Engineer: The target is an ACB domain-containing protein from Sar, possibly just one domain of it: MSSKAELLLLSDEDLQKKFDEAVKTVKEGPPDPSQTNETKLTVYGLYKQATVGDNSEKAPWAVKVVAKAKWDAWMKQKGKSKNEAMAEYIVNVVKGMDV

The starting nanobody, numbered sequentially along its chain, is: QVQLQESGGGLVQPGGSLRLSCAASGSLSRLIAVGWYRQPPGKQREWVATIISDGGIYYADSVKGRFAISRDNAKNTVYLQMNDLKPEDTAVYYCNAEGIYDESWGQGTQVTVSS

Co-folded model of the target and the binder:
């Protein structure tokens, strides 16, 4: 329903509330078969960008394949403000649930 | 929480093939990656192969060209096709699944390669 642009017009407090609701949905909700593998990593990366900010961690050694995939997903979000990352997280979570 | 069950292990001669299966139950849609690890006799568990939710596939150098990992989303199952097996491949093979906030391991399946 809400676009990224509309979400970014919310107060910081209202955006945070919607973000917290979306996070709860991901953690507690039923599996969403419409979610692609790419979307799951994107959701992870946006979560880290929204809660921590830019990825400043050292890249994991290549043999740590899972850690590297998570690191890459977070790095792809570098430069987004925490509010932008929150808004995008909400859009990705709601889009996966709209079916 | 995801529960994993491996199958397909057994005794095979050098040069033979086996296909391992890792059937997942529970919330597979929350997985980021599924991988295979192995523990040879008397050694520490070592990484073998991983398939990532974006489609990326990675292998340990010791198995490249011989093993192939794949996923069947309809069956909620990940496979490890093991070809040209060598005695050094003898180990208990474990499936590992990692989601955003959690990790699950299977119980393991024995692969024995003996001449």
């Amino acid at each position: 329903m809400s676009s990224k642009a509309e979400l970014l017009l919310l107060s910081d407090e209202d955006l945070q509330k919607k973000f917290d609701e979306a996070v709860k949905t991901v953690k507690e909700g039923p599996p969403d078969p419409s979610q692609t593998n790419e979307t799951k990593l994107t959701v992870y990366g946006l979560y880290k960008q929204a809660t921590v900010g830019d990825n400043s961690e050292k890249a994991p050694w290549a043999v740590k394949v899972v850690a590297k995939a998570k690191w890459d997903a977070w790095m792809k979000q570098k430069g987004k403000s925490k509010n932008e990352a929150m808004a995008e997280y909400i859009v990705n979570v709601v889009k996966g649930m709209d079916v | 929480q995801v529960q994993l069950q491996e199958s397909g292990g057994g005794l095979v001669q050098p040069g033979g093939s086996l296909r391992l299966s890792c059937a997942a139950s529970g919330s597979l849609s929350r997985l980021i990656a599924v991988g295979w690890y192995r523990q040879p006799p008397g050694k520490q568990r070592e990484w073998v192969a991983t398939i990532i939710s974006d489609g990326g596939i990675y292998y340990a150098d010791s198995v490249k060209g011989r093993f192939a990992i794949s996923r069947d989303n309809a069956k909620n199952t990940v496979y490890l096709q093991m070809n040209d097996l060598k005695p050094e491949d003898t180990a208990v093979y474990y499936c590992n699944a990692e989601g955003i906030y959690d990790e699950s391991w299977g119980q393991g399946t024995q692969v024995t390669v003996s001449s």

Analyst: None of these binders has been made or tested, so every structure and binding effect here is a prediction.

Engineer: Would changing the binder's leucine 31 to arginine give a stronger or a weaker candidate?

Analyst: Weaker, by prediction. Neither the parent nor this CDR1 mutant has a reliable pose on the target, so no contact can explain the difference.

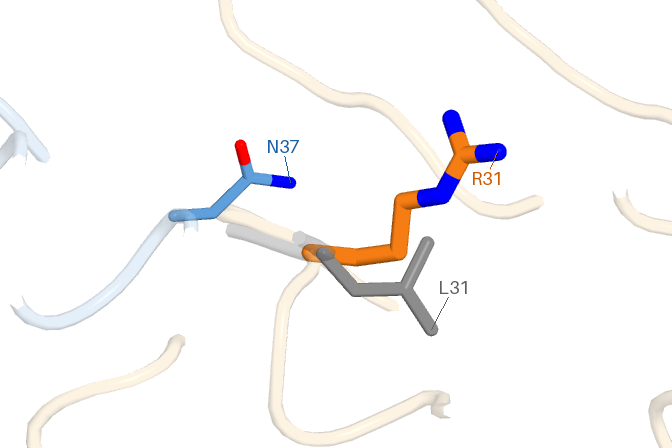
Leucine 31 to arginine near target Asn37, with the old binder laid onto the new pose, the old side chain gray, the new one orange and target residues blue. In every panel, a dashed line is a polar contact in that particular model; some don't hold up in repeat predictions, and the text doesn't count them.

Engineer: Does isoleucine 52 to arginine, with serine 53 to tryptophan, help or hurt?

Analyst: The pair is predicted to hurt. Both mutations add bulk to CDR2, but the pose stays uncertain and their effects can't be separated.

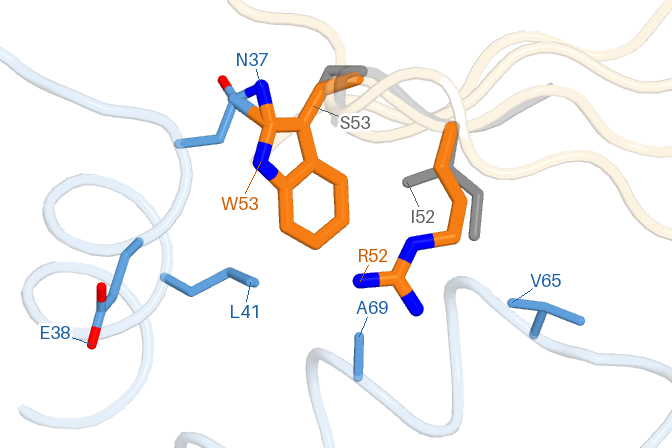
Isoleucine 52 to arginine and serine 53 to tryptophan near target Asn37, Glu38, Leu41 and Val65, with the old binder overlaid.

Engineer: Can threonine 50 to arginine be regarded as beneficial for engaging the target?

Analyst: No, it is computed to be detrimental. A long, charged side chain at the start of CDR2 brings no dependable pose.

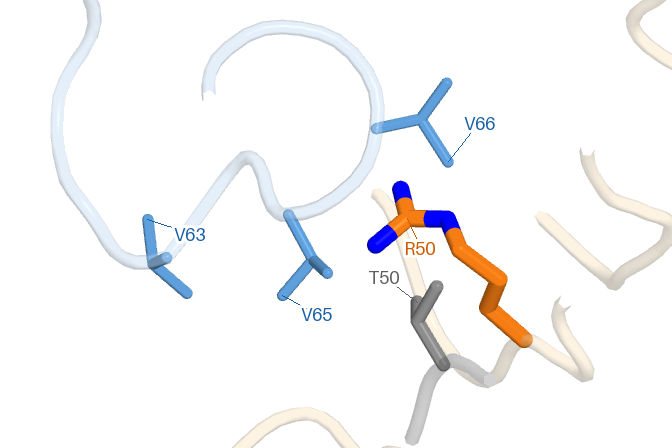
Threonine 50 to arginine near target Val63, Val65 and Val66.

Engineer: Is a mutant with isoleucine 32 to valine and glutamate 98 to leucine stronger or weaker?

Analyst: Weaker, the prediction suggests. It trims a CDR1 side chain and removes a CDR3 charge, and with the pose unresolved I can't blame either one.

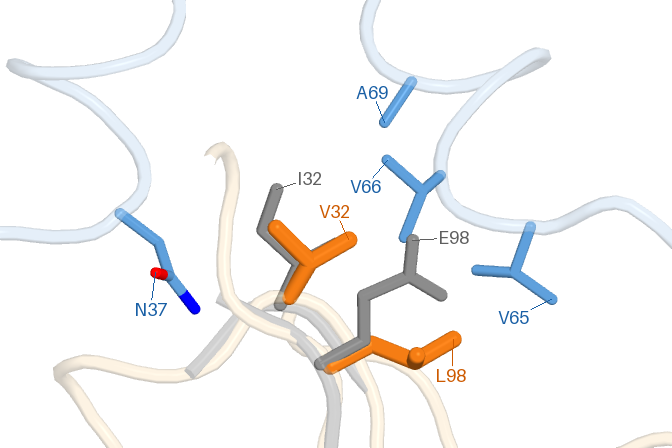
Isoleucine 32 to valine and glutamate 98 to leucine near target Asn37, Val65 and Val66, with the old binder overlaid.

Engineer: Does isoleucine 32 to arginine help or hurt?

Analyst: It is expected to hurt. Charge replaces a hydrophobic side chain, and the binder still finds no clear placement.

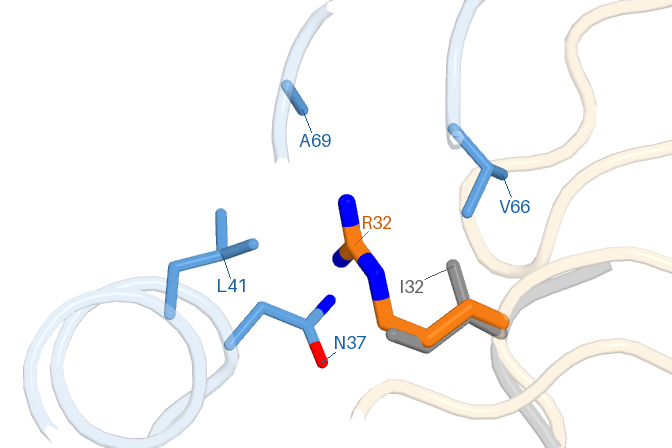
Isoleucine 32 to arginine near target Asn37, Leu41 and Val66, with the old binder overlaid.

Engineer: Is glutamate 98 to phenylalanine beneficial?

Analyst: No, it is predicted to be detrimental. Trading the acid for an aromatic ring leaves the pose too uncertain to interpret.

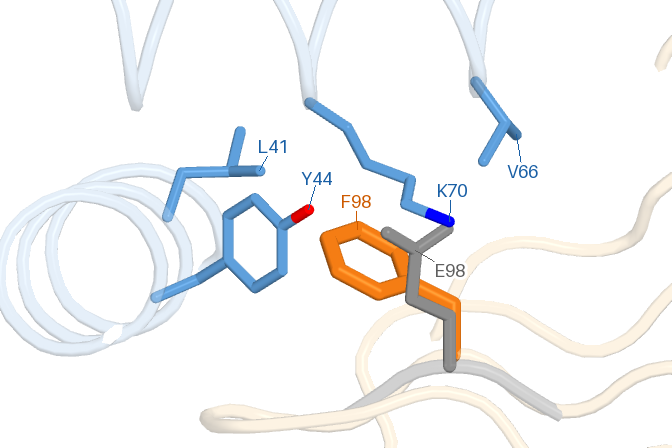
Glutamate 98 to phenylalanine near target Leu41, Tyr44, Val66 and Lys70, with the old binder overlaid.

Engineer: Would serine 53 to tyrosine make a stronger or a weaker candidate?

Analyst: Weaker, as modelled, again without trustworthy contacts. The starting sequence remains the parent.

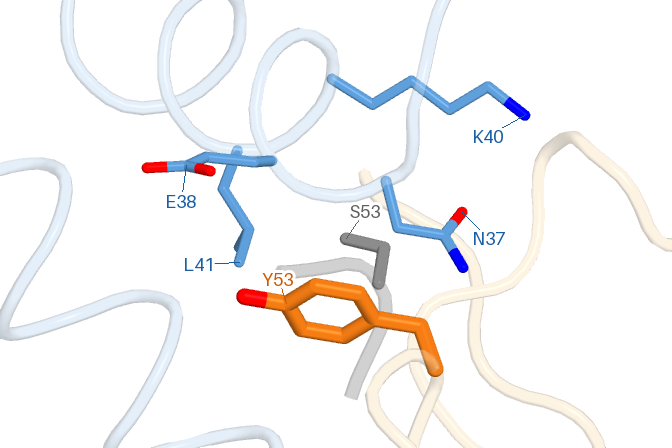
Serine 53 to tyrosine near target Asn37, Glu38, Lys40 and Leu41.

Engineer: Does serine 29 to tyrosine, with alanine 33 to glycine, help or hurt?

Analyst: The pair is predicted to help, and this mutant becomes the parent. A credible pose now appears. In CDR1, Tyr29 rests against the target's Pro33 and makes a backbone hydrogen bond with its Lys40, while Gly33 only grazes the target's Val66. Aromatic rings often sit well on proline, and glycine may make room for a close approach, but the credit belongs to the two mutations together.

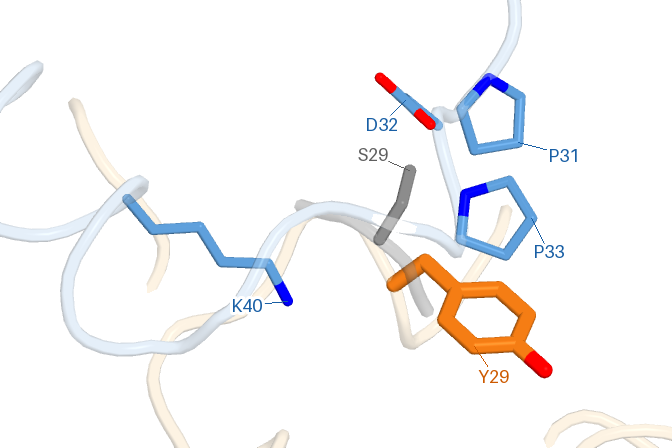
Serine 29 to tyrosine beside target Pro31, Asp32, Pro33 and Lys40.

Engineer: Can glycine 33 to serine be regarded as beneficial?

Analyst: No, it is computed to be detrimental. The light touch on the target's Val66 gives way to an uncertain pose. Even a small side chain may crowd this spot or restrict the backbone, which would also fit the original alanine.

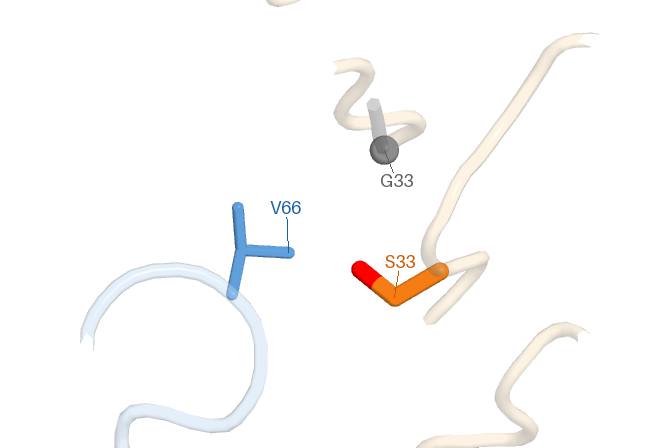
Glycine 33 to serine beside target Val66.

Engineer: Is the serine 53 to arginine mutant stronger or weaker?

Analyst: Weaker, by prediction. The parent's Ser53 hydrogen bonds to the target's Asn37 and Lys40, whereas the mutant has no reliable pose. Arginine would put positive charge near that lysine, and size may matter too, since tyrosine here also fared worse.

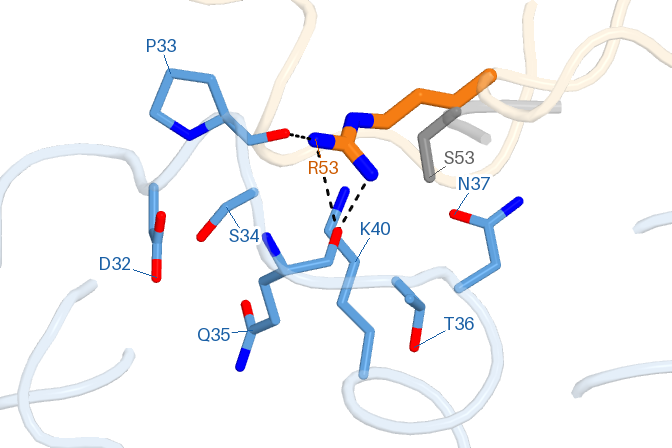
Serine 53 to arginine beside target Gln35, Thr36, Asn37 and Lys40.

Engineer: Does glutamate 98 to tyrosine help or hurt?

Analyst: It is expected to hurt. The parent's Glu98 lies against the target's Val66 and Lys70 and forms a salt bridge with the lysine. Tyrosine can't supply that charge, and the pose becomes uncertain. The earlier phenylalanine and leucine mutants also lack the acid, so I infer that it matters.

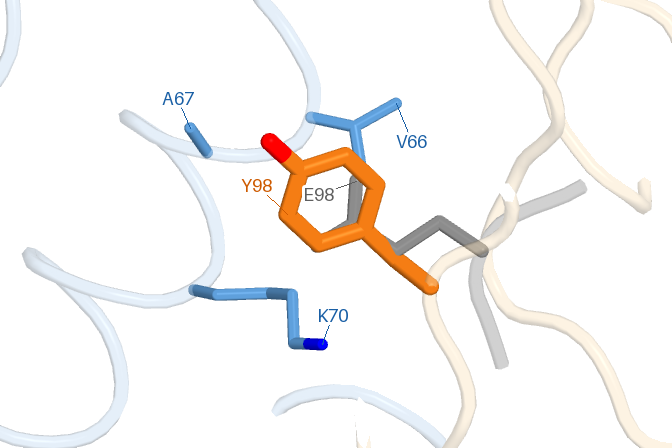
Glutamate 98 to tyrosine beside target Val66, Ala67 and Lys70.

Engineer: Is isoleucine 32 to leucine beneficial?

Analyst: Yes, a benefit is predicted, and it is carried forward. Ile32 packs against the target's Lys40, Leu41 and Val66. Leu32 keeps those, reaches its Asn37 and Lys70, and adds a backbone hydrogen bond with Asn37, although the binder's Ser53 loses its own bond to that residue. Branching farther from the backbone probably fits this patch better, where the lysines' carbon chains offer greasy surface alongside leucine and valine.

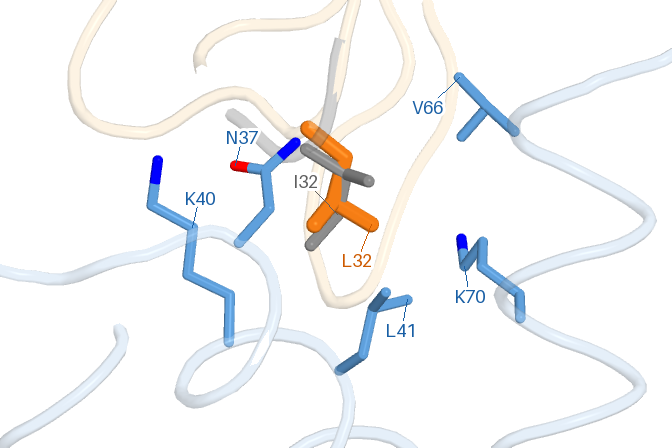
Isoleucine 32 to leucine among target Asn37, Lys40, Leu41, Val66 and Lys70.

Engineer: Would leucine 31 to valine give a stronger or a weaker candidate?

Analyst: Weaker, as modelled. Leu31 makes a backbone hydrogen bond with the target's Lys40, which Val31 only brushes. The binder's Ser27 and Arg30 also come away from the target's Pro31, though Ser53 regains its bond to target Asn37. Valine branches right beside the backbone, so it may reshape CDR1.

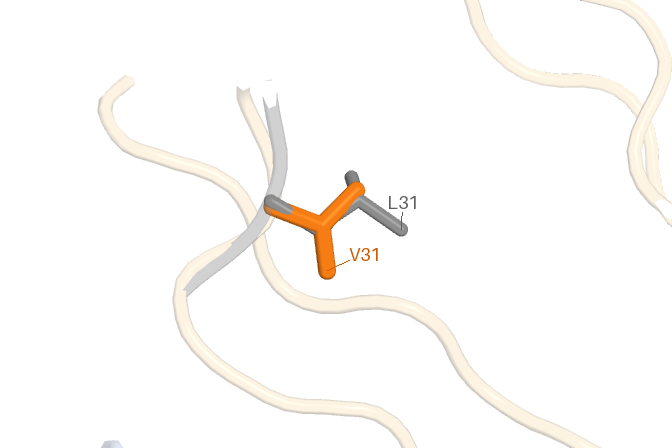
Leucine 31 to valine, with no target residue close enough to be drawn.

Engineer: Does isoleucine 100 to serine, with tyrosine 101 to valine, help or hurt?

Analyst: The pair is predicted to hurt badly. In the parent's CDR3, Ile100 packs against the target's Lys40 and Tyr44 and has a backbone hydrogen bond with its Lys70. Tyr101 nestles among the target's Val26, Lys27 and Tyr47 and hydrogen bonds to its Tyr89. With both shrunk, no dependable pose remains. Lost hydrophobic bulk is the likely cause, though I can't divide it between them.

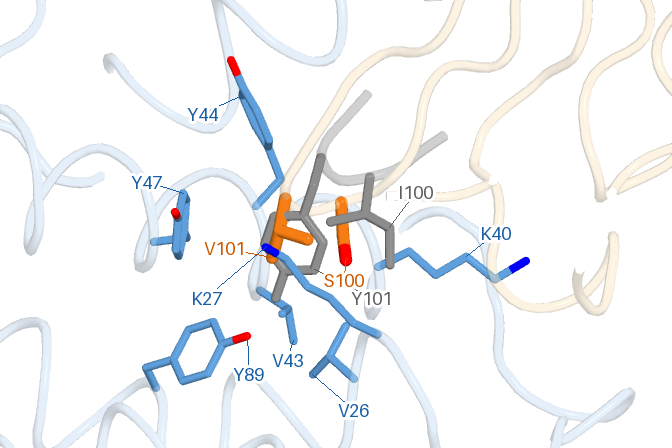
Isoleucine 100 to serine and tyrosine 101 to valine among target Val26, Lys40, Tyr44, Tyr47 and Tyr89.

Engineer: Can tyrosine 101 to phenylalanine be regarded as beneficial?

Analyst: Yes, it is computed to be beneficial, and the mutant becomes the parent. The hydrogen bond to the target's Tyr89 goes, but the ring keeps its other partners and adds the target's Val23. The binder's Ile100 picks up target Val43, while its Ile52 leaves target Val65. A buried hydroxyl must pay for shedding water, so this largely hydrophobic pocket may prefer a plain ring.

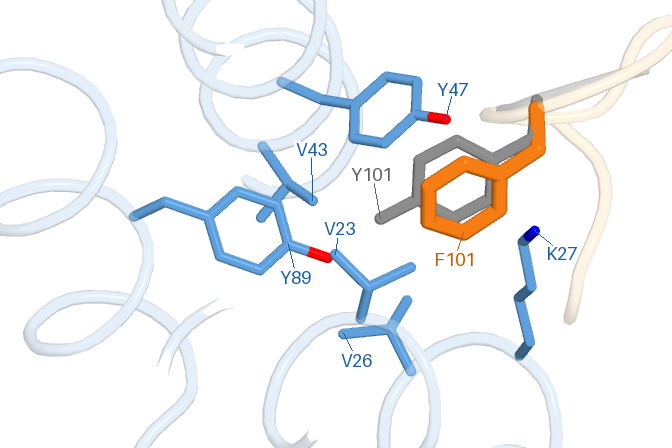
Tyrosine 101 to phenylalanine among target Val23, Val26, Lys27, Tyr47 and Tyr89.

Engineer: Is the glycine 99 to alanine mutant stronger or weaker?

Analyst: Weaker, the prediction says. Both residues make a backbone hydrogen bond with the target's Lys70. Elsewhere, the binder's Arg30 loses its bond to the backbone of target Lys27, and Ser53 regains one to target Asn37. The local contacts don't explain the drop, though CDR3 may need glycine's flexibility.

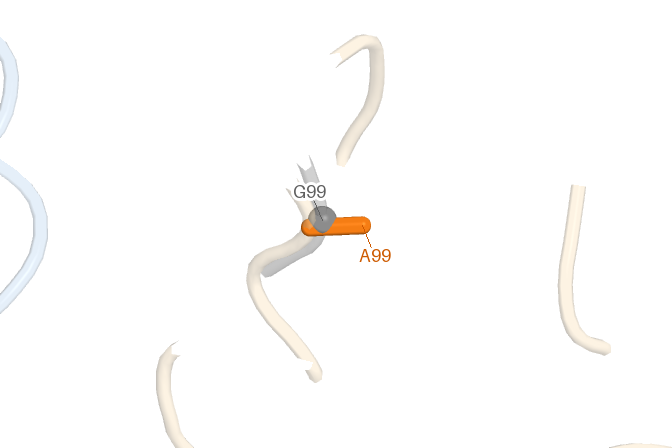
Glycine 99 to alanine, with no target residue close enough to be drawn.

Engineer: Does tyrosine 29 to histidine, with phenylalanine 101 to tryptophan, help or hurt?

Analyst: It is expected to hurt a great deal. His29 keeps the backbone bond with the target's Lys40 but packs on its Pro31 instead of Pro33. Trp101 swaps the target's Val23 for its Tyr44, and the binder's Ile100 gains target Leu41 and a backbone bond with Lys70. Meanwhile CDR1 loosens: Ser27 and Arg30 leave target Pro31, and Leu31 loses its bond with Lys40. The larger ring may shift the whole binder, but histidine could equally be responsible.

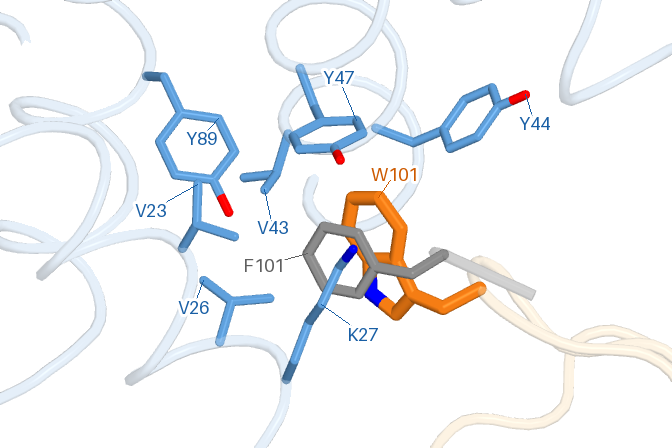
Phenylalanine 101 to tryptophan among target Val23, Val26, Lys27, Tyr44 and Tyr47.

Engineer: Is tyrosine 29 to isoleucine beneficial?

Analyst: No, it is predicted to be about neutral, so the parent keeps tyrosine. Ile29 retains the target's Pro33 and the backbone bond with its Lys40, and adds its Pro31. The binder's Ser53 also gains hydrogen bonds to target Asn37 and Lys40, with no clear benefit. Covering the prolines apparently doesn't require an aromatic ring.

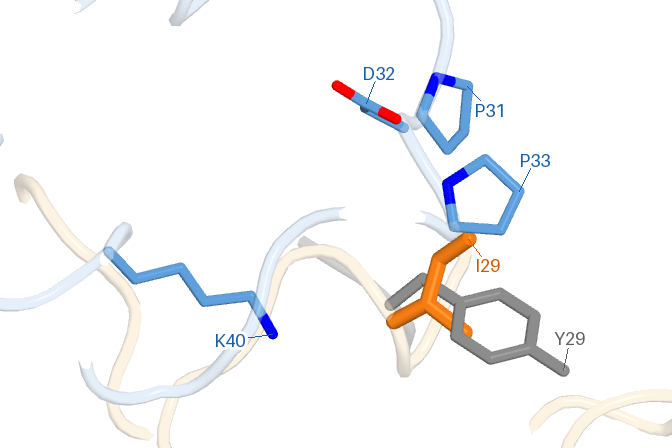
Tyrosine 29 to isoleucine beside target Pro31, Asp32, Pro33 and Lys40.

Engineer: Would isoleucine 52 to aspartate make a stronger or a weaker candidate?

Analyst: Stronger, by prediction, and it is kept. Either side chain only skims the target's Asn37 and Val66. The binder's Asp54 gains contact with target Thr36, while its Arg30 loses a hydrogen bond to the backbone of target Val26. These contacts don't clearly explain the gain. A small polar residue may simply suit a position with so little to pack against.

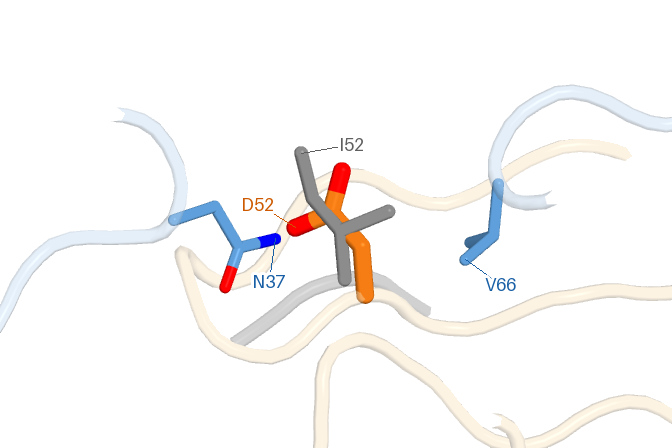
Isoleucine 52 to aspartate beside target Asn37 and Val66.

Engineer: Which design comes out best overall?

Analyst: That mutant, which carries Tyr29, Leu32, Gly33, Asp52 and Phe101. It is predicted to be far better than the start and has a well-defined modelled interface.

Its sequence is: QVQLQESGGGLVQPGGSLRLSCAASGSLYRLLGVGWYRQPPGKQREWVATIDSDGGIYYADSVKGRFAISRDNAKNTVYLQMNDLKPEDTAVYYCNAEGIFDESWGQGTQVTVSS

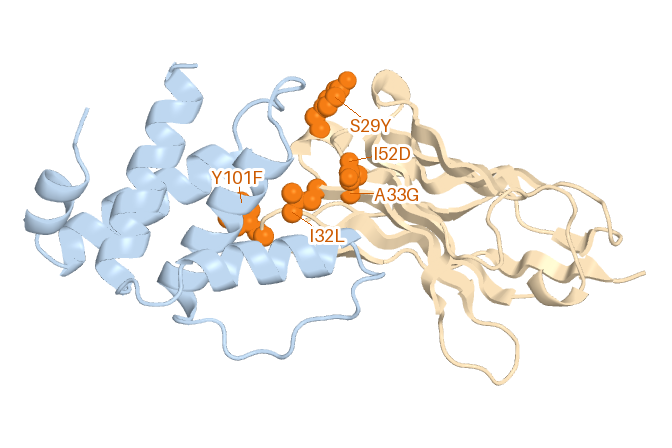
The whole final complex, with the target pale blue, the binder pale orange and side chains that differ from the start as orange spheres.

Engineer: So what does this target want from a binder?

Analyst: The predictions favor hydrophobic side chains set into its helical surface. In CDR3, that means Phe101 against the target's Val23, Val26, Lys27 and Tyr47, and Ile100 against its Lys40, Val43 and Tyr44. Beside them, the binder's acidic Glu98 and the backbone of Gly99 hold the target's Lys70.

In CDR1, they favor leucine at 32 against the target's Asn37, Lys40, Leu41 and Lys70, glycine at 33, and tyrosine or isoleucine at 29 over the proline-rich loop. The binder's Tyr29 and Leu31 make backbone bonds with target Lys40, while Ser27 and Arg30 cover target Pro31, with Arg30 also bonding to the backbone at target Lys27 and Gly29.

Around CDR2, they favor small polar residues at 52 and 53. The binder's Asp54 meets the target's Thr36 and Asn37, and its Tyr58 and framework Trp47 rest on target Val65 and Val63, respectively, though none of these is varied here.

The predictions argue against adding side chains at binder positions 33 or 99, putting valine at 31 or bulk at 53, removing the acid at 98, shrinking 100 and 101 together, or combining His29 with Trp101. Every mutant with a new arginine also fares worse, though without a reliable pose to show why.